# Fitting a minibinder to the small subunit of molybdopterin converting factor

The surface this binder covers is a patch of hydrophobic strand residues, bordered by charged side chains, loops and the C-terminal tail. It belongs to the small subunit of molybdopterin converting factor from Thermoproteus. All structures and binding outcomes here are computed predictions, not measurements.

Target sequence: MRVKVRIMAPLYFGLDSVDQIRLELELPEGSTVEDVIDKIDSLYKGFKNKIIKNNKIIDMHDILVNGRSIDFLEGLKTKIKDNDLIIIVSPFGG

Starting binder, 88 residues: SRRERGRRILKQTRELLAENGEAGKDLTPEDIQQNKAKARRFAKVNPAITRAVRKARRARSDEELADIKADPSYQAVFVASLLLFPAQ

Co-folded model of the target and the binder:
Amino acid sequence: MRVKVRIMAPLYFGLDSVDQIRLELELPEGSTVEDVIDKIDSLYKGFKNKIIKNNKIIDMHDILVNGRSIDFLEGLKTKIKDNDLIIIVSPFGG
Amino acid sequence: SRRERGRRILKQTRELLAENGEAGKDLTPEDIQQNKAKARRFAKVNPAITRAVRKARRARSDEELADIKADPSYQAVFVASLLLFPAQ
């Protein structure tokens, strides 16, 4: 299945871009939000450590699945579907 | 240049807000209330958002406001708005 990822403020995450990063990722059926994060980390080494600590999203960050915070879903275990929009939210621009 | 970068980031943010709104068109009133509660908590504990809002309120000219909006720290205010306004 394919999902759309948007990373706001990529410099905050240590990515070498001031512009929003836009990705389209291929993932197995049944993949979760954490699998999306792992895939991003494979492309941008160190990304996961900047957003996940102790198996939870770091305070002041969020991940939206089609406009819904994963805090009100199943957290990192939230299952994603084909064509889902995943937004990685940080309050800091850089 | 800083102004060119700021204009580009604002365009990208506007496009993202529209994309998020379409993706979230089926959100229930309860989903929206949960997002609002999170956004209020997010703004309360994040001094960068508070500082950015304060700078924007104190701007004395269109030029100063444009510079503030181009600043990456002000962009945090737009990121928080994704939780408040999924374009409904």

Each mutant is built on the best design so far, the parent, and compared with it. Changes carry forward only when a mutant becomes the new parent.

## The strand face and the G67 loop

With R5→F, N20→D, N35→A and L82→E, the predicted interface is far less stable. In the parent, binder N20 and N35 hydrogen-bond to the backbone of target G67, while binder L82 rests on target L64 and I87. The mutant has no reliable pose, but two new carboxylates near a greasy patch are probably costly to desolvate.

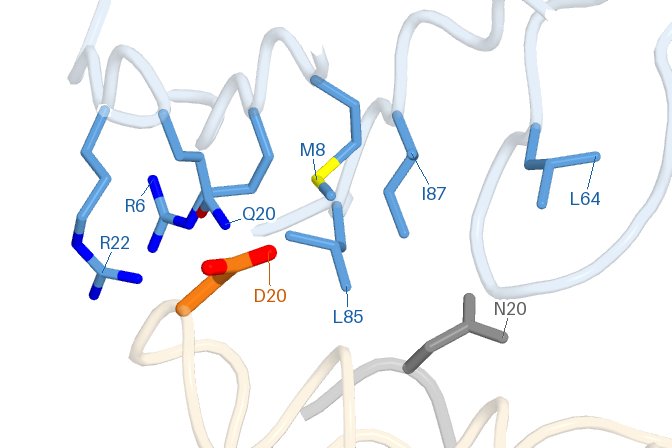
N20→D laid onto the parent's pose, with the old side chain gray, the new one orange and target residues, including L64, L85 and I87, blue. Each close-up shows one of several predicted models, with close polar atoms joined by dashes; the description keeps to bonds found in a majority of the models.

L16→F, F42→H and L83→T make the binder far less sticky in the prediction, with no dependable placement. Binder L16 normally sits against target R6, M8 and I87, and binder F42 and L83 cover target M60 and L64, respectively. Crowding at the first site or added polarity at the others could be responsible.

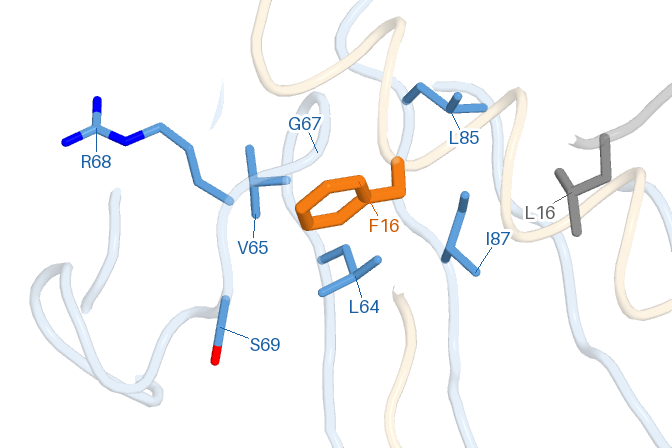
L16→F laid onto the parent's pose, with target L64, G67, L85 and I87.

For D31→Y with A76→G, predicted binding is greatly weakened and the pose is uncertain. The parent's D31 forms a salt bridge with target R68, whereas its A76 only grazes the target's tail. Tyrosine gives up the charge, and glycine may loosen helix 5.

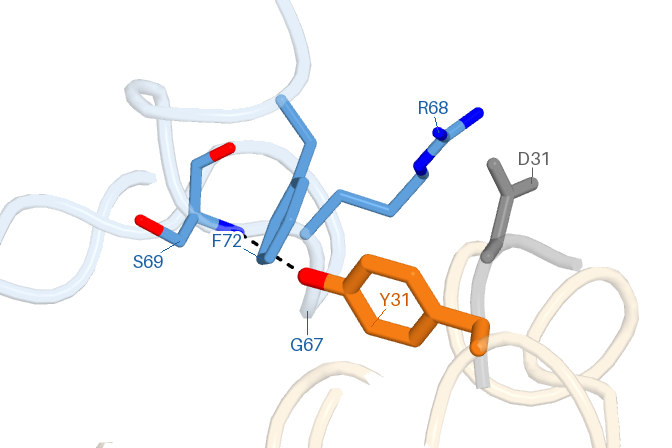
D31→Y with target G67, R68, S69 and F72.

E19→W, L82→W and L83→Q bring a large decrease in predicted binding. Binder E19 pairs with target R6 and R22, and both leucines touch target L64. No convincing complex emerges, so lost salt bridges and excess bulk are only likely explanations.

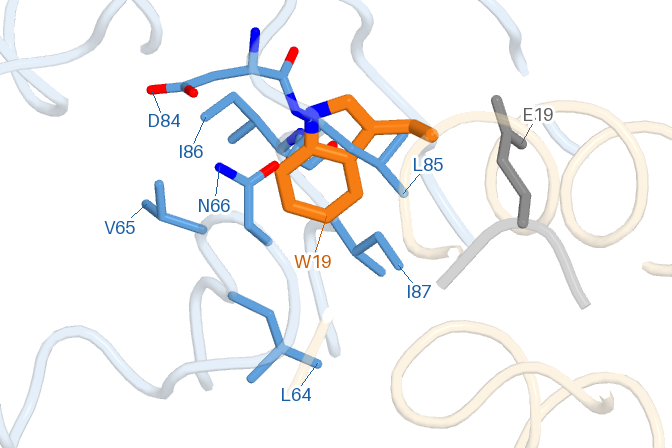
E19→W laid onto the parent's pose, with target L64, N66, L85 and I87.

L16→E plus N35→T sends predicted binding down and leaves the docking unresolved. Glutamate may suit target M8 and I87 poorly, even with target R6 nearby, and threonine may be too short to reach the target's G67 backbone.

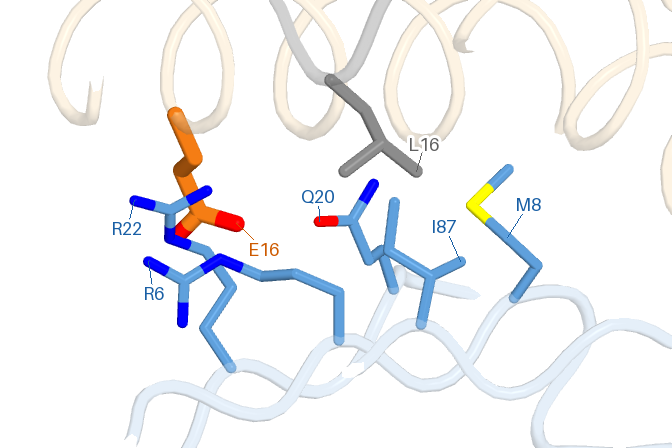
L16→E laid onto the parent's pose, with target R6, M8 and I87.

After Q12→Y and N35→H, the modelled interface is far less stable. The parent's Q12 hydrogen-bonds to target D19 and the backbone of target Q20, and its N35 to target G67. Rings may not reproduce the geometry of those amides, though there is no trustworthy pose to check.

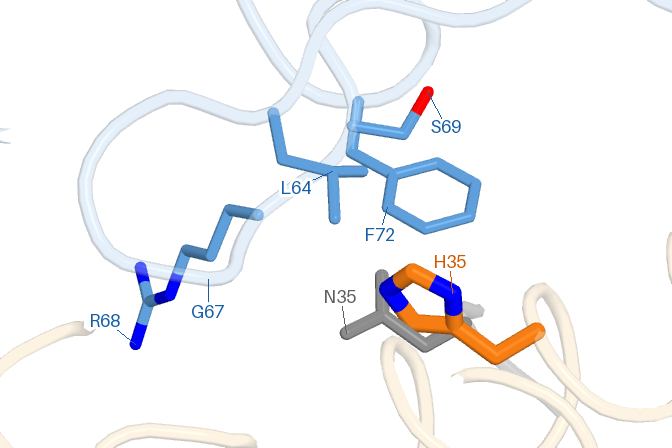
N35→H with target L64, G67, R68 and S69.

N20→F and V79→I render the binder stickier in the model. Binder F20 trades a hydrogen bond to target G67 for packing against it and still touches target I87, a nonpolar setting that plausibly suits a ring. Binder I79 leaves target M8 and V89 as the pose shifts, binder Q75 picks them up, and binder Q12 loses its hydrogen bonds. Neither change is tested alone, and both enter the new parent.

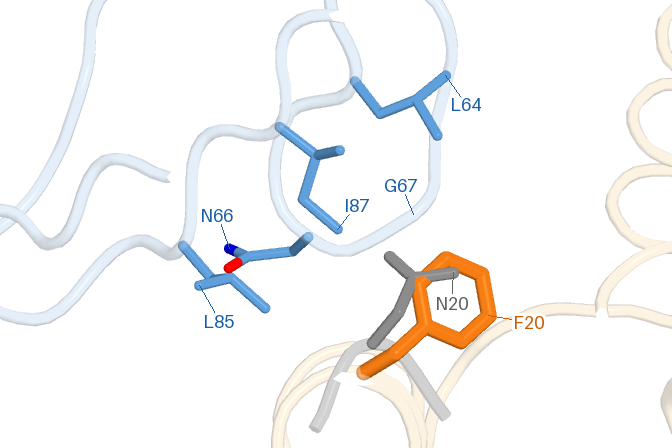
N20→F with target L64, G67 and I87.

## The tail and the charged rim

With F42→S and V45→M, the predicted binding call is weaker than the parent's. Binder F42 spans target M60, V89, S90 and P91, but serine hardly reaches even the first. In the shifted pose, binder M45 keeps target M60 without valine's contacts to target P91 and F92. Thinner packing along the tail probably explains the loss.

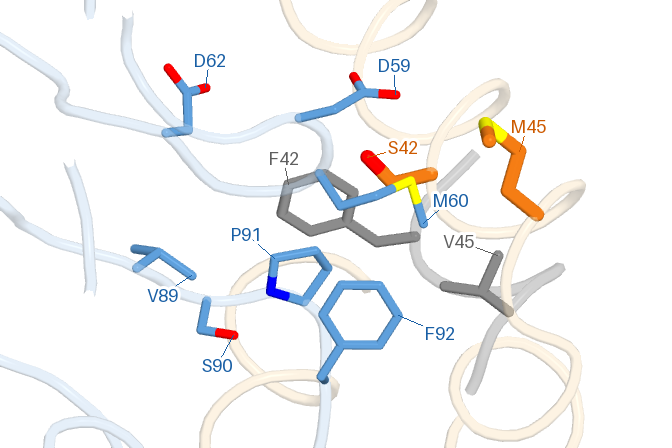
F42→S and V45→M with target M60, V89, P91 and F92.

R5→M, L16→P, Q34→M and K38→W produce a large decrease in expected binding, with no settled pose. Proline probably distorts helix 1 where it meets the strands. Tryptophan also cannot replace the salt bridges from binder K38 to target D62 and D71.

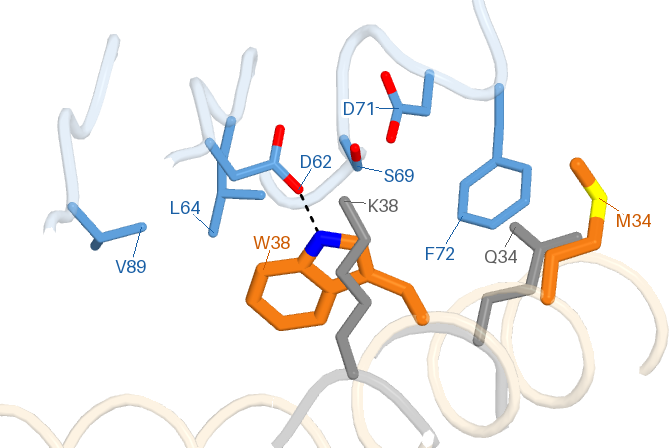
K38→W and Q34→M with target D62, S69, D71 and F72.

Q34→R, Y74→L and Q75→E leave predicted binding about flat, so the parent stays. Binder R34 still lies against target F72. Binder L74 keeps target M8 but lacks tyrosine's hydrogen bond to target D19, and binder E75 still bonds to the tail backbone. A new salt bridge from binder R41 to target D59 may offset what is lost.

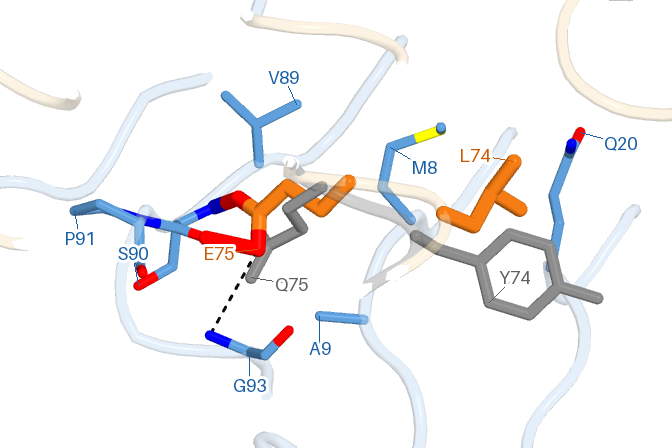
Q75→E and Y74→L with target M8, Q20, S90 and G93.

With R8→S, E19→D and V45→L, the computed interface is far less stable and its geometry unclear. Serine cannot keep binder R8's salt bridge to target D19, and the shorter aspartate may fall short of target R6 and R22. Leucine also adds bulk where valine meets the target's tail.

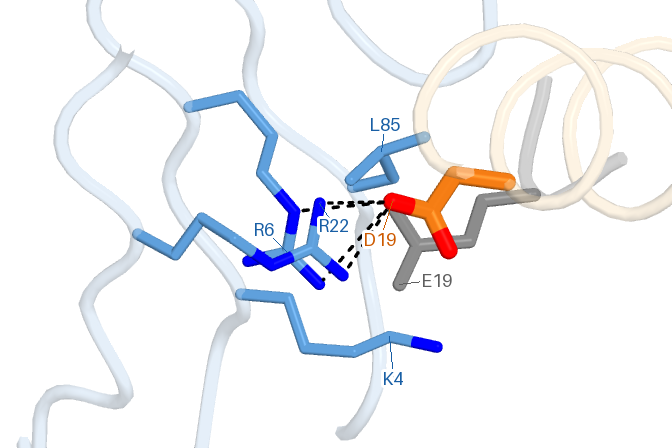
Binder E19→D with target K4, R6, R22 and L85.

R8→H, L16→F, F42→N and V45→D are predicted to make the binder far less sticky. No reliable complex is available, but the changes threaten the bridge to target D19, the fit against target M8 and the nonpolar cover over target M60 and P91 all at once.

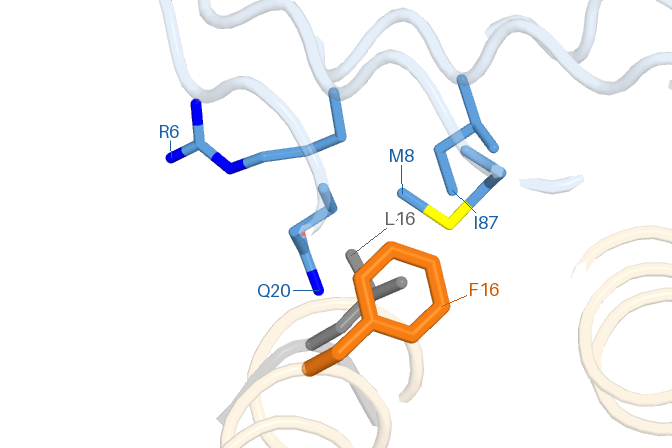
L16→F with target R6, M8, Q20 and I87.

For G24→I with Q34→E, computed binding is greatly weakened. Binder I24 now touches target G67, and binder E34 gains a salt bridge to target R68 while staying on target F72. Elsewhere, binder N46 loses target P91 and binder F78 loses target V89. These mixed contacts do not readily explain so large a drop.

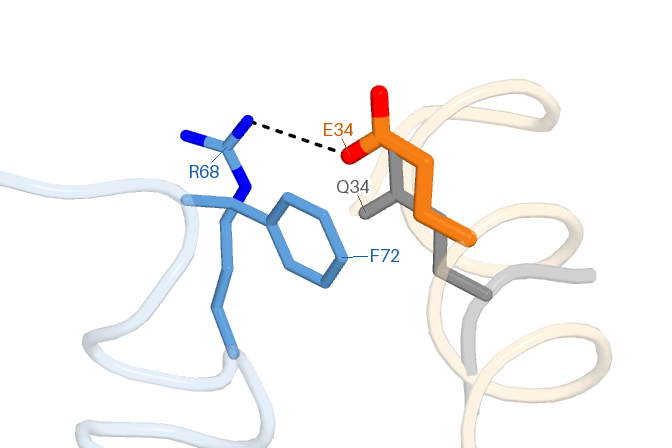
Q34→E with target R68 and F72.

R8→N and S73→Q give a decrease in modelled binding. Binder N8 makes no lasting contact, and as the pose shifts, binder position 73 goes from brushing the target's terminal glycines to brushing target Y12. Losing the salt bridge to target D19 seems the likelier cause.

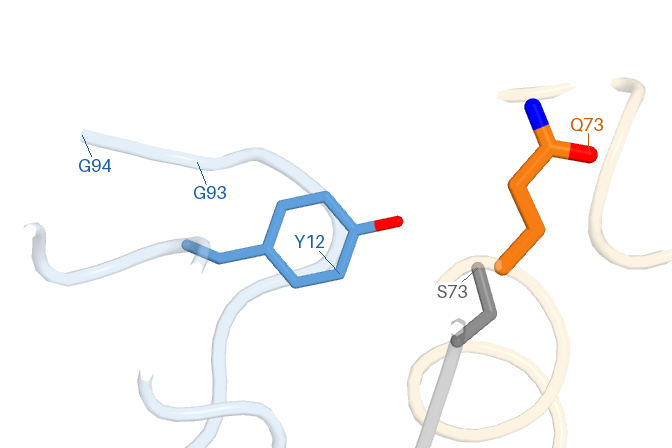
S73→Q with target Y12, G93 and G94.

R8→K with D31→Y takes predicted binding far down, without a credible pose. Lysine keeps the charge that faces target D19, though with less reach, while tyrosine removes the acid that pairs with target R68. Both mutants containing D31→Y fare badly, which implicates it without isolating it.

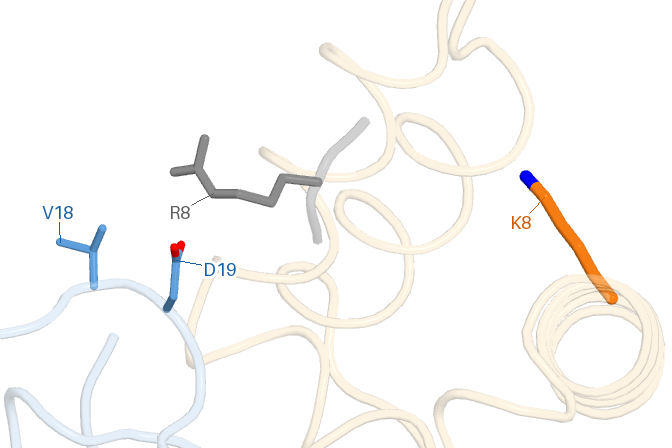
R8→K laid onto the parent's pose, with target V18 and D19.

After K38→E and S73→A, the predicted interface is less stable. Binder K38 bridges target D62 and D71 and hydrogen-bonds to target S69. Glutamate instead puts a negative charge beside both acids, so repulsion is the natural reading. The alanine forfeits only a glancing contact with the tail.

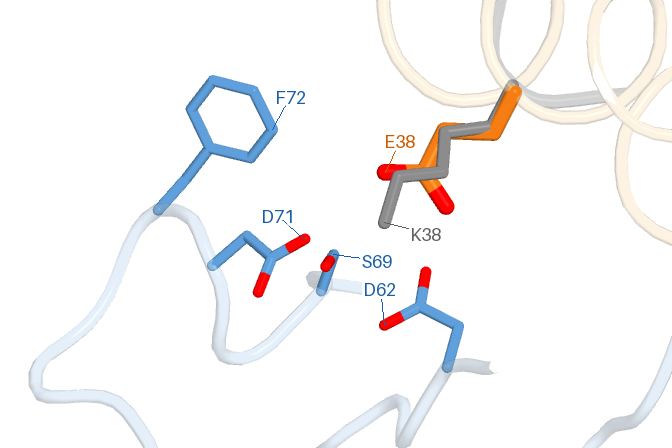
K38→E with target D62, S69 and D71.

## Helix 5 and positions outside the contact surface

Q34→R, P72→F, Q75→E and F85→M make the modelled binder stickier, and this becomes the parent. Binder E75 hydrogen-bonds to the backbone of target G93 and G94, binder R34 stays on target F72, and binder R41 again pairs with target D59. Binder F72 and M85 have no persistent target contact. Since Q34→R and Q75→E gave no net gain alongside Y74→L, the difference may lie in keeping the tyrosine or in indirect effects of the other two changes.

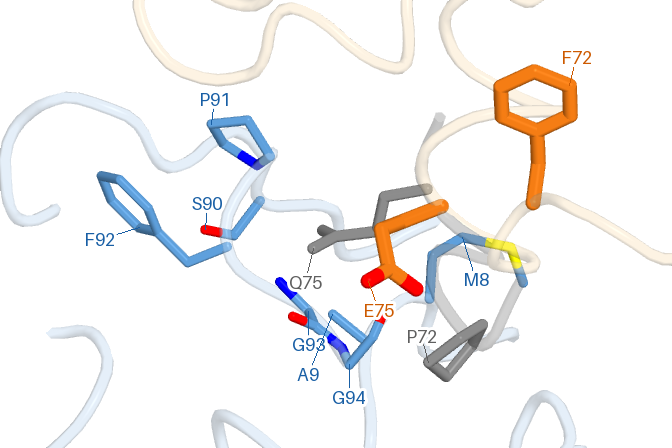
Q75→E and P72→F with target M8, A9, G93 and G94.

R3→E, G21→S and Y74→L yield an increase in predicted binding and are carried forward. Only binder L74 holds a target contact, exchanging tyrosine's hydrogen bond for packing across target M8, D19 and Q20. Binder R5 and Q12 gain polar contacts to target D19, while binder E75 loses its bond to target G94. Y74→L also appeared in a neutral mutant, so any benefit may depend on context.

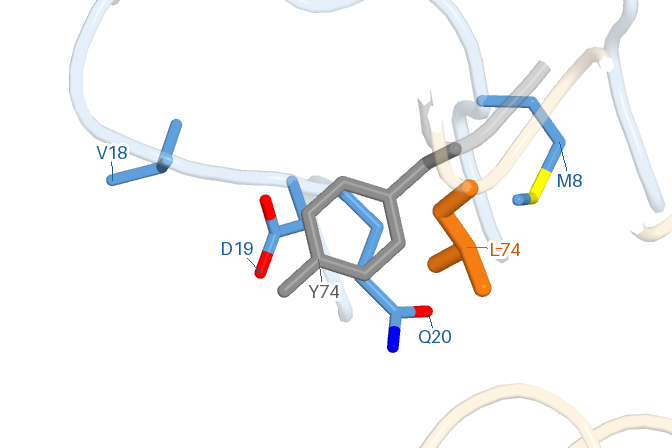
Y74→L with target M8, V18, D19 and Q20.

V53→A with A56→I moves predicted binding up, and both are kept. These helix 3 positions make no sustained contact with the target before or after. Binder I49 gains target P91, and target V89 meets binder I79 in place of binder F42 and F78. Repacking within the binder is plausible, but the contacts do not establish a cause.

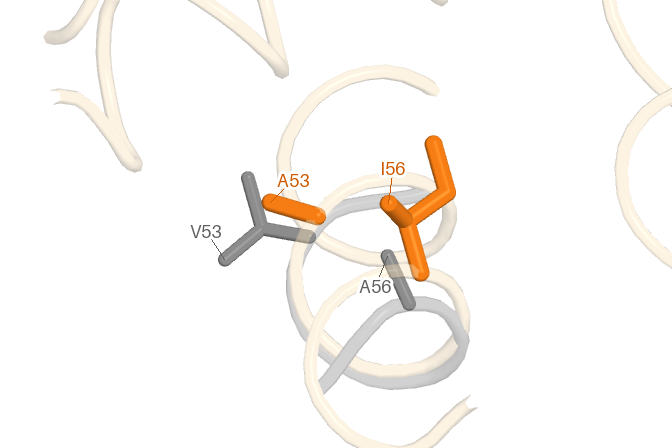
V53→A and A56→I, with no target residue close enough to be drawn.

## The interface as a whole

That mutant is the best design overall, with far better predicted binding than the start. It carries R3→E, N20→F, G21→S, Q34→R, V53→A, A56→I, P72→F, Y74→L, Q75→E, V79→I and F85→M.

Final sequence: SREERGRRILKQTRELLAEFSEAGKDLTPEDIQRNKAKARRFAKVNPAITRAARKIRRARSDEELADIKADFSLEAVFIASLLLMPAQ

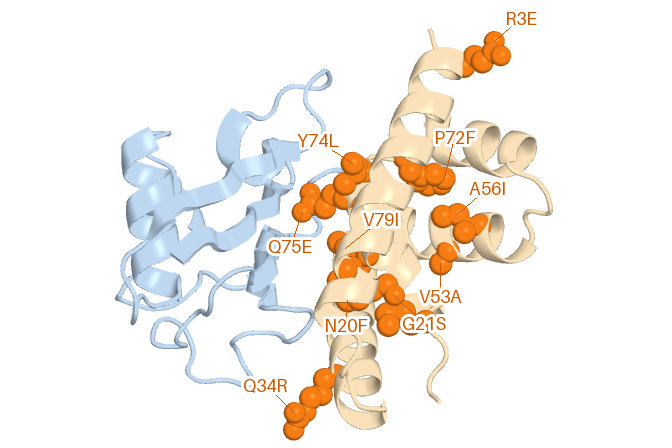
The final complex, with the target pale blue, the binder pale orange and side chains that differ from the start as orange spheres.

The predictions favor a nonpolar center, with binder F20, L74, F78 and I79 covering the strand face around target M8, L64, I87 and V89, and binder L16 against target R6. Near the tail, they favor an aromatic ring at binder position 42 and a compact valine at 45 over target M60 and P91, with binder N46 and E75 supplying hydrogen bonds to the target's backbone.

Around that center, they favor complementary charges: binder R8 with target D19, binder E19 with target R6 and R22, binder D31 with target R68, binder K38 with target D62 and D71, and binder R41 with target D59. The binder's Q12 and N35 amides add hydrogen bonds.

Because every mutant combines changes, the cautions are inferences. The predictions argue against acids at binder positions 16, 20, 38 and 82, small polar replacements for binder F42, proline or extra bulk at binder L16, and shortening or neutralizing the side chains that form the rim's salt bridges.